Side-chain replacements in a minibinder against a retroviral aspartyl protease

The starting design was a 64-residue minibinder with three helices, modelled against a retroviral aspartyl protease from the TACK group (the target sequence may be a single domain of the protein). Its first and third helices lay across a mostly hydrophobic surface, and the second touched one edge. All structures here were computed rather than measured, and every effect on binding was a prediction drawn from the modelled interface.

Target sequence: MGVFRVKAKVWNPRDRDKAVVVELLVDTGATYTVLPTSLLKSLNVEPIRMVKLRLADNRVIERPLGEVGIEIIDRYVSATPVVFGEEGVYLLGAVTMGSLLLSLCPYSLAFSSIAL

Starting binder: SSEKNARLFLKFLDEFVMENRNKFKKVRREGGKEGIKRYLESDEVLNLFRKRARKAFAEVAKVN

Predicted complex (target, then binder):
């Protein structure tokens, strides 16, 4: 349990009224956010394509990819790629973290024209 | 707690933007909102982010 987990709210972009609170492991080594397939199905998230993932041992697997909304406290992204993962796997990936940075950039740009 | 960690995570995001603001400012000037989006998806930013986040956050155990 010496890992860094963050509380987040997750929803289907097509149905914001159905949201769940989860704990995501911050994983900068993961390209995509990963959630359990059962959770994504319970939110009615549908895969939009397949993606190839390279594992740490250099094996390549394919998994379905969909989209979810994610909110951490007061910062959110309305749609971010999510991999349909194994049960018990809750990862916050680099693409989602970059999208959360983007939600901050409009604020930072408006706040200081000199700084940005 | 994961709620406290969420606050630390958002503080880290703010700090990352401020530490690299001159680069973000240049990218915005040259390519606008689209330019920032491309930059945030680039290997350069992802590697910088990973290094900074690894220092700031606990390591990740993958379940296989």

On helix 1, binder S2 and N5 hydrogen bonded to the target's N-terminal strand, F9 sat among target V6, V26, I72, L92 and M97, and D14 formed a salt bridge with target R75. Binder L13, F16 and V17 gathered around target L101. On helix 2, I36 and L40 met target L102, while on helix 3, F49 and R50 met target T28 and F57 rested against target F4.

Each mutant was made from, and compared with, the parent sequence, meaning the best design up to that point. Replacements are always in the binder, and residues belong to the binder unless marked as the target's.

What V17R did, basically, was leave predicted binding as it was. Valine at this helix 1 position lay against target L101, and arginine kept that contact, presumably through the hydrocarbon part of its side chain. Binder F24 also reached target L101, to no evident benefit, and the replacement was not kept.

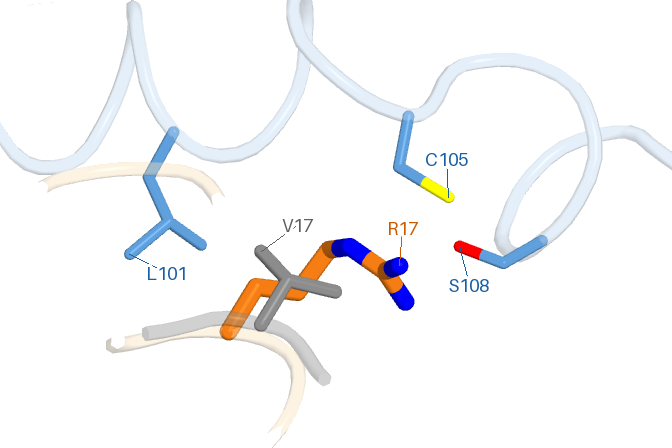
V17R near target L101, C105 and S108, with the old side chain in gray, the new one in orange and target residues in blue. Here and below, any dashes link polar atoms that lie close in one sampled model; only those that persist from model to model count as bonds in the text.

Carrying V45F, the binder was predicted to bind like the parent sequence. Valine on helix 3 had no stable partner, whereas the larger ring reached target G98. Binder F9 added a contact with target F4, but S2 lost its backbone hydrogen bond to target K7 and its packing against target E23. Gains and losses may have cancelled, and the parent sequence stood.

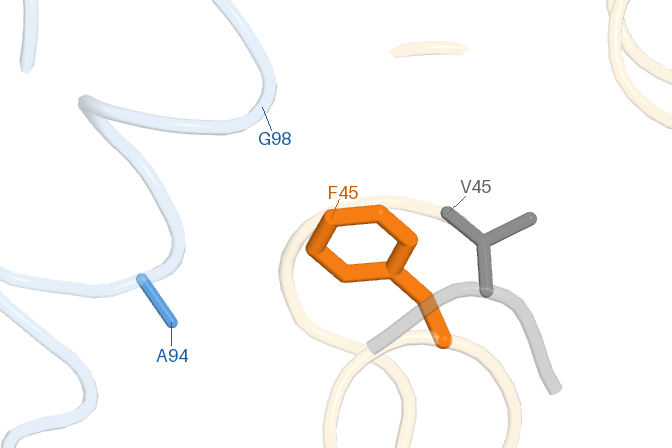
V45F beside target A94 and G98.

When R28K+I36V+L40F was introduced, what we saw was steady binding in the model. Position 28 went from grazing target S113 to having no lasting contact. On helix 2, the shorter V36 drew back from target L102, while F40 covered target L101 and L102 as leucine had. This edge appeared to tolerate changes in hydrophobic size, but none of the three was kept.

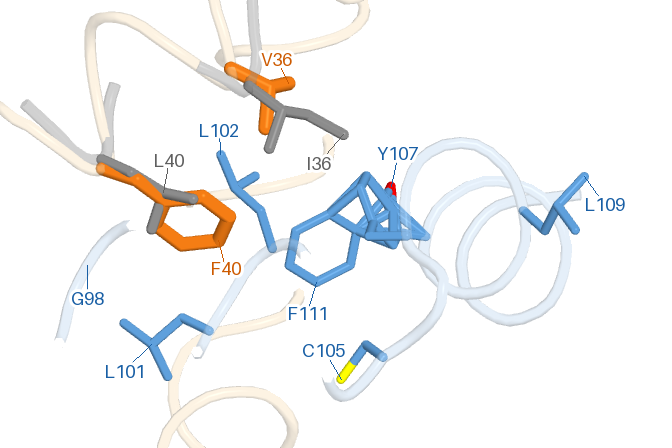
L40F and I36V near target G98, L101 and L102.

What F9I+F49Y+N64H did to predicted binding was weaken it. F9 had occupied the hydrophobic patch around target V26 and L92, F49 had touched target T28, M97 and L101, and N64 had been free of the target. The mutant could not be placed reliably, so its contacts offered no explanation. A β-branched isoleucine may have fitted poorly, or the tyrosine hydroxyl may have been costly to bury. The mutant was dropped.

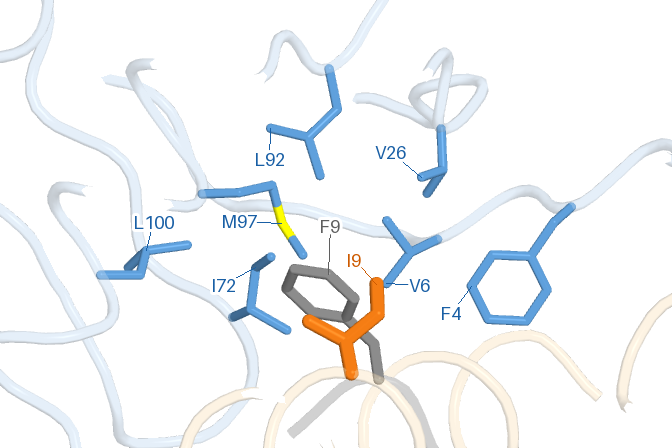
F9I with target F4, V6, V26, I72, L92 and M97.

Computed binding with R28F held. Arginine, near the end of helix 1, had only brushed target S113, and phenylalanine found no consistent partner. There was apparently little to lose here and nothing gained, so the parent sequence stayed the same.

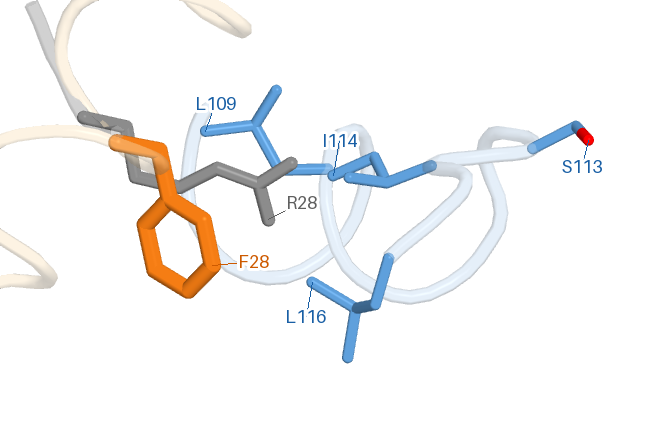
R28F near target L109, S113, I114 and L116.

With N5K, the predicted hold of the binder on the target tightened. Asparagine had touched target F4 and V6 and hydrogen bonded to the backbone of target R5. Lysine kept only the contact with target F4, and S2 let go of target V6 and K7. In exchange, A6 reached target V6, F9 reached target F4 and F57 reached target T28. Releasing the start of helix 1 may have let the hydrophobic face settle more closely. N5K entered the parent sequence.

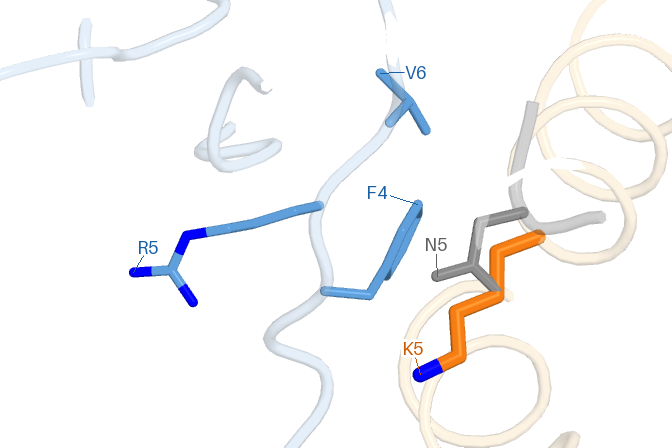
N5K beside target F4, R5 and V6.

What V17R did on top of N5K, basically, was boost predicted binding. Where valine had simply touched target L101, arginine also hydrogen bonded to its backbone and reached target L116. Elsewhere, F24 met target L101, L40 met target G98 and E41 met target V95. Arginine can lay its stem along a leucine while its tip bonds to a carbonyl. That bond had been absent when V17R was tried on the starting design, which suggests that the benefit depended on how the binder was seated. V17R was carried forward.

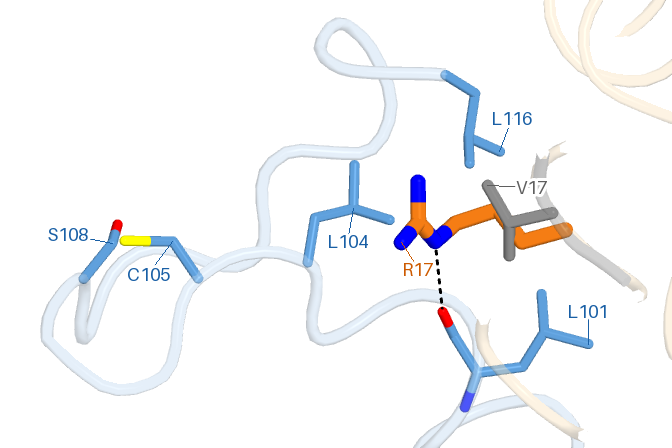
V17R with target L101, L104, C105 and L116.

Carrying F9V+F57S+V60G, the binder was predicted to bind far worse than the parent sequence. All three original side chains had touched target F4, with F9 also against target V26, L92 and M97, and F57 against target M1, V26 and T28. No dependable arrangement emerged for the mutant. Stripping so much hydrophobic bulk from one patch was the likely cause, and glycine may also have destabilized helix 3. The mutant was discarded.

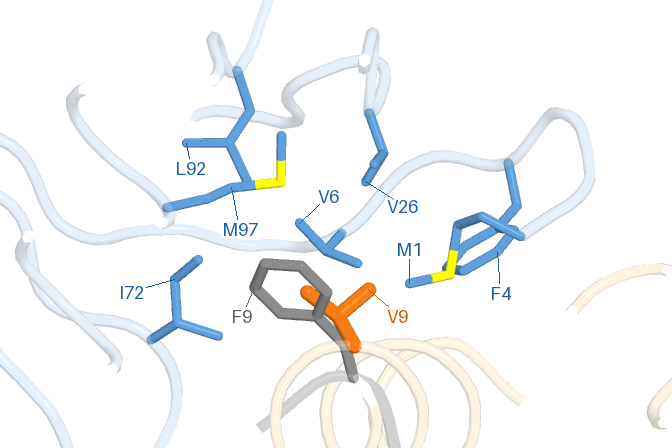
F9V with target F4, V26, L92 and M97.

When R7K+R17D+R54E was introduced, the model showed looser binding. K7 kept the contact with target I73, and position 54 stayed at the fringe. D17 still touched target L101 but lost the backbone hydrogen bond, and both it and F24 lost target L116. Aspartate is short and cannot donate that bond, making it a plausible cause, although it was not tested alone. The parent sequence was retained.

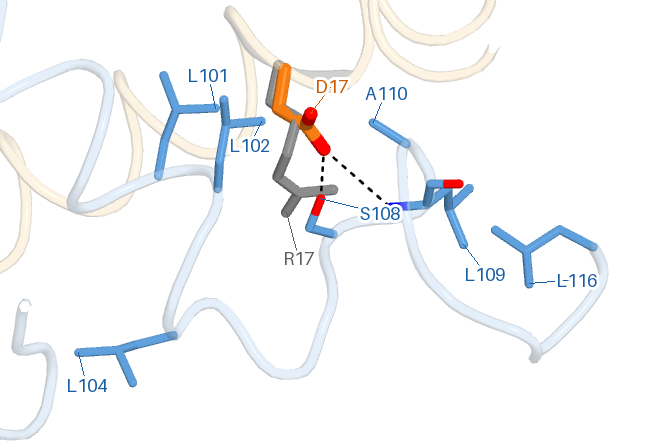
R17D near target L101, L102, L104 and L116.

What F9L+R28Y+V45F did to predicted binding was strengthen it greatly. L9 kept target F4 but gave up target V26, L92 and M97, while L13 moved from target L100 to M97. Position 28 exchanged target I114 for Y107, and the previously unengaged position 45 now lay on target G98, where the lack of a side chain leaves room for a ring. E41 gained packing and a hydrogen bond with target Y32, although R17 and F24 lost target L116. V45F alone had been neutral on the starting design, so the gain may have come from a combined shift in fit. All three replacements joined the parent sequence.

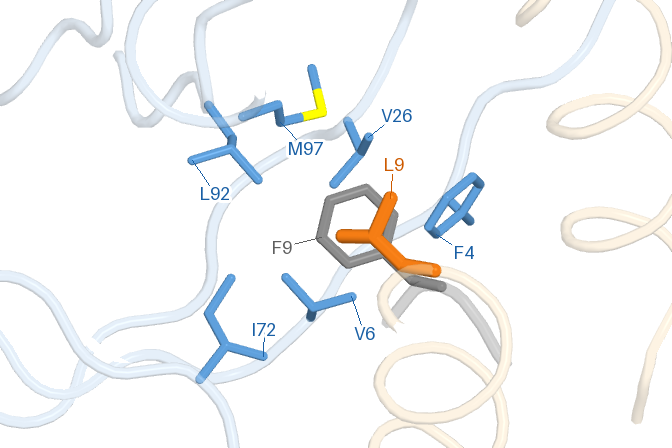
F9L with target F4, V6, V26, L92 and M97.

Modelled binding with F45Y held. Phenylalanine had rested on target G98, whereas tyrosine leaned on target A94 and hydrogen bonded to the backbone of both residues. Binder F49 lost target L101. The new bonds may only have repaid that loss and the cost of taking a hydroxyl out of water. F45 stayed.

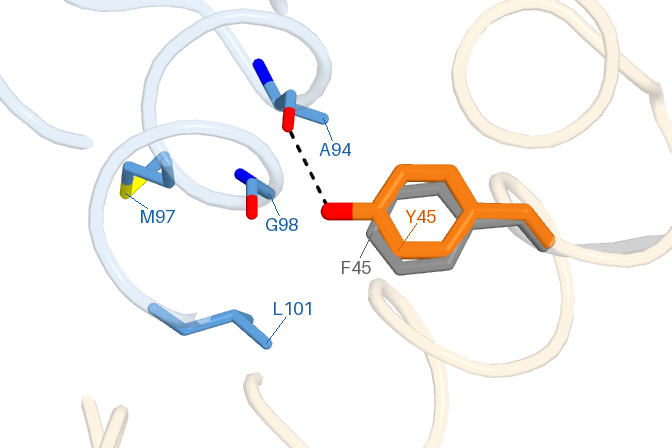
F45Y beside target A94, M97, G98 and L101.

With R54E, the computed hold of the binder on the target was unchanged. Both side chains only skimmed target T28 from helix 3, so the charge seemed to matter little, and R54 was retained. This also made R54E a less likely cause of the loss with R7K+R17D+R54E, though the parent sequence had since changed.

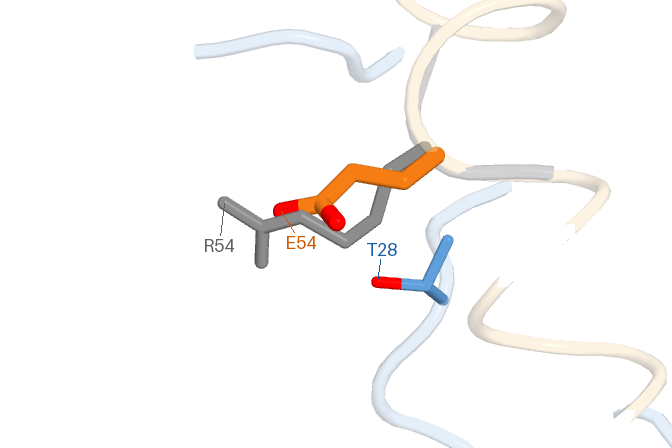
R54E near target T28.

What R21I+Y28F+V60I did, basically, was leave expected binding where it stood. Position 21 had no regular contact before or after, and F28 left target Y107 for a glancing contact with target S112. I60 lay against target F4 as valine had, now joined by A61. The hydrophobic cover at the end of helix 3 was thus preserved, and the mutant was not adopted.

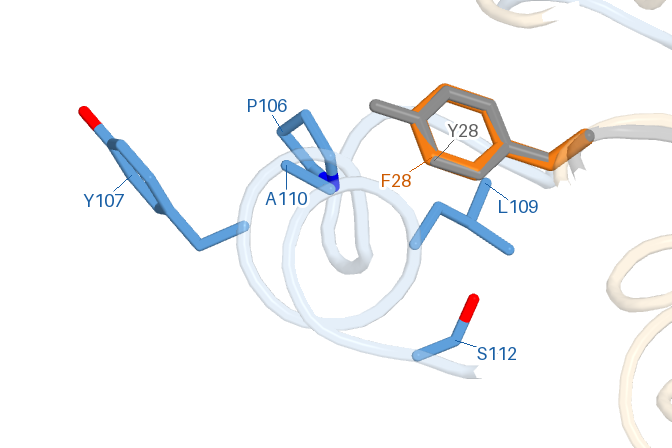
Y28F near target P106, Y107 and S112.

Carrying F57M, the binder was expected to bind like the parent sequence. The ring had spanned target G2, F4, V26, D27, T28 and M97, of which methionine kept only F4. Binder L46 also lost target T31, but F49 gained target T28, R50 gained target G29 and A61 gained target V3. Helix 3 seemed able to compensate around a flexible, fairly large hydrophobic side chain. F57 remained in place.

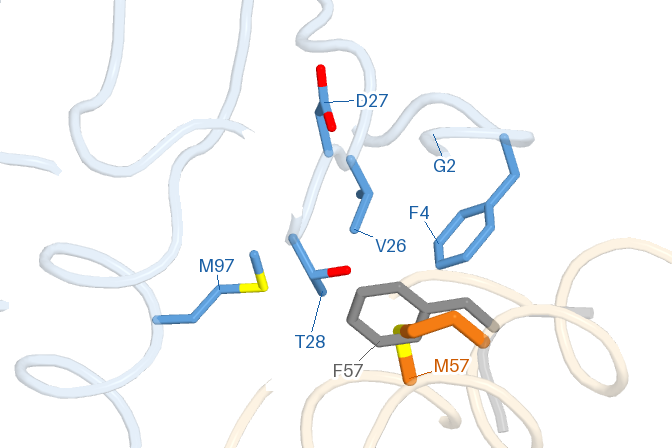
F57M with target G2, F4, V26, D27, T28 and M97.

When L10V+F16I+E41Q was introduced, what we saw was looser predicted binding. V10 kept target I73 and R75 but no longer reached target I72, while I16 still touched target L101. Q41 preserved the hydrogen bond to target Y32, but lost the packing against it and the salt bridge with target R49. Binder L9 also slipped from target F4 to V6. The missing charge, the shorter reach and two β-branched residues in a helix could each have contributed. None was kept.

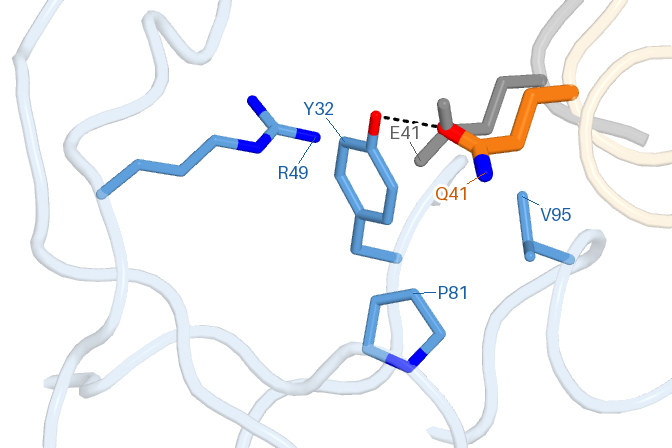
E41Q with target Y32, R49, P81 and V95.

What Y28E did to modelled binding was leave it as it was. Glutamate touched target A110 in place of the tyrosine's contact with target Y107. Trading a ring for a charge without penalty suggested that the aromatic contact contributed little. Y28 was retained.

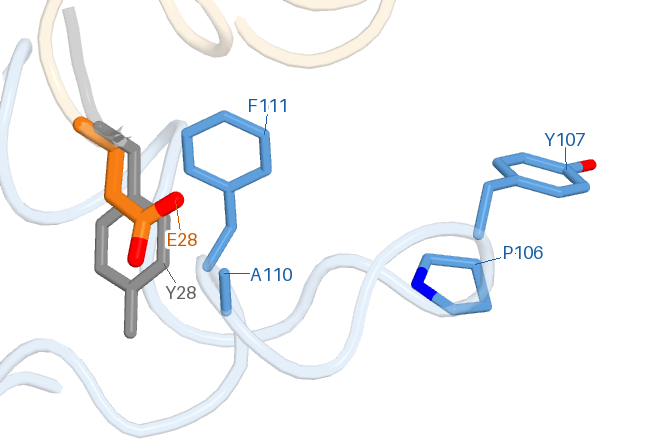
Y28E near target Y107, A110 and F111.

Predicted binding with K5Q+L9F+K37R held. Q5 lay against target F4 as lysine had, hinting that a positive charge was not essential there, and position 37 remained off the interface. F9 recovered target V26, L92 and M97, while L13 lost target M97 and the helix 3 contacts shifted. Either leucine or phenylalanine therefore seemed workable at position 9. The parent sequence did not change.

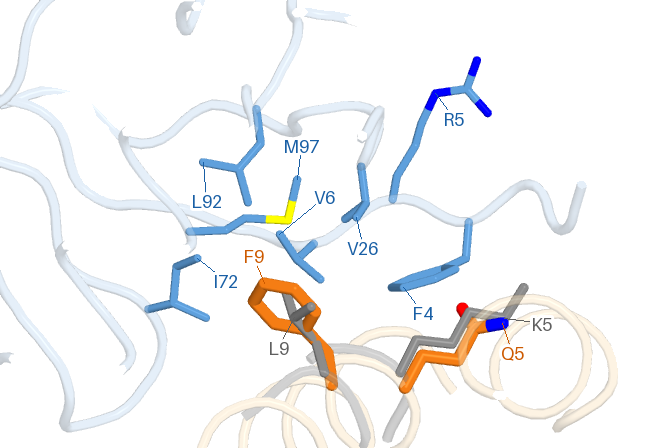
L9F and K5Q with target F4, V26, L92 and M97.

With Y28L, the modelled hold of the binder on the target was unchanged. Leucine touched target L116 instead of Y107. Like the other side chains tried here, it altered the local contacts without evident consequence, as might be expected at a rim position, and it was not carried forward.

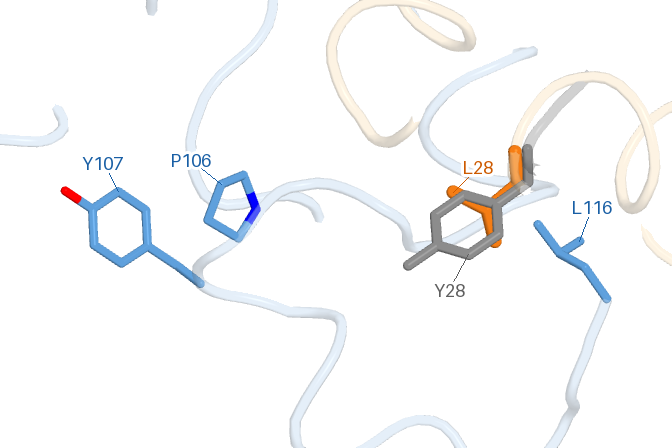
Y28L near target P106, Y107 and L116.

What L13Y+Y28W+F57T did, basically, was reduce predicted binding sharply. Y13 kept target M97 and L101 and added target L100, while W28 lost target Y107 and found no settled alternative. T57 retained only target F4 from the ring's broad footprint. Methionine had done the same without penalty, so that loss alone did not explain the result. Threonine's smaller, polar, β-branched side chain may have suited the site less well, or Y13 may have crowded a hydrophobic patch. The mutant was dropped.

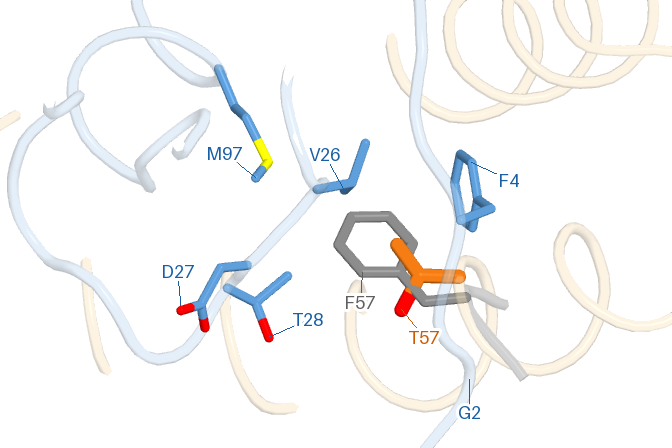
F57T with target F4, V26, T28 and M97.

The best design overall was the starting sequence with N5K+F9L+V17R+R28Y+V45F. It was predicted to bind far better than the start, and its interface was modelled with confidence.

Final binder: SSEKKARLLLKFLDEFRMENRNKFKKVYREGGKEGIKRYLESDEFLNLFRKRARKAFAEVAKVN

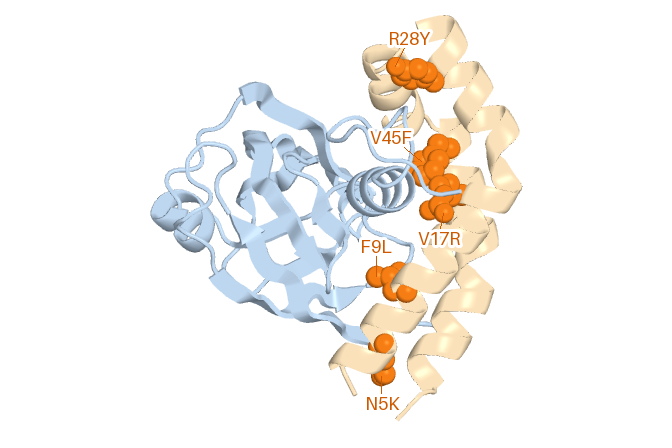
The whole final complex, with the target in pale blue, the binder in pale orange and the side chains that differ from the start as orange spheres.

For this target, the predictions favored a broad hydrophobic face. Binder L9, F57 and V60 covered target F4, L10 met target I72 and I73, and L13, F16, F24 and F49 surrounded target L101. Position 9 accepted leucine or phenylalanine, position 57 phenylalanine or methionine, and position 45, over target G98, phenylalanine or tyrosine. Around that face, the favored design had arginine at 17 bonding to the backbone of target L101, glutamate at 41 pairing with target Y32 and R49, and the untested D14 pairing with target R75. Position 5 did better with lysine than asparagine and also appeared to accept glutamine. Positions 21, 28, 37 and 54 seemed to offer considerable freedom.

The predictions disfavored mutants with β-branched residues at 9, small polar residues at 57, aspartate at 17, tyrosine at 13 or 49, or smaller side chains at 10 and 16 together with a neutral residue at 41. Each of these came alongside other replacements, so they are patterns to avoid whose separate costs remain uncertain.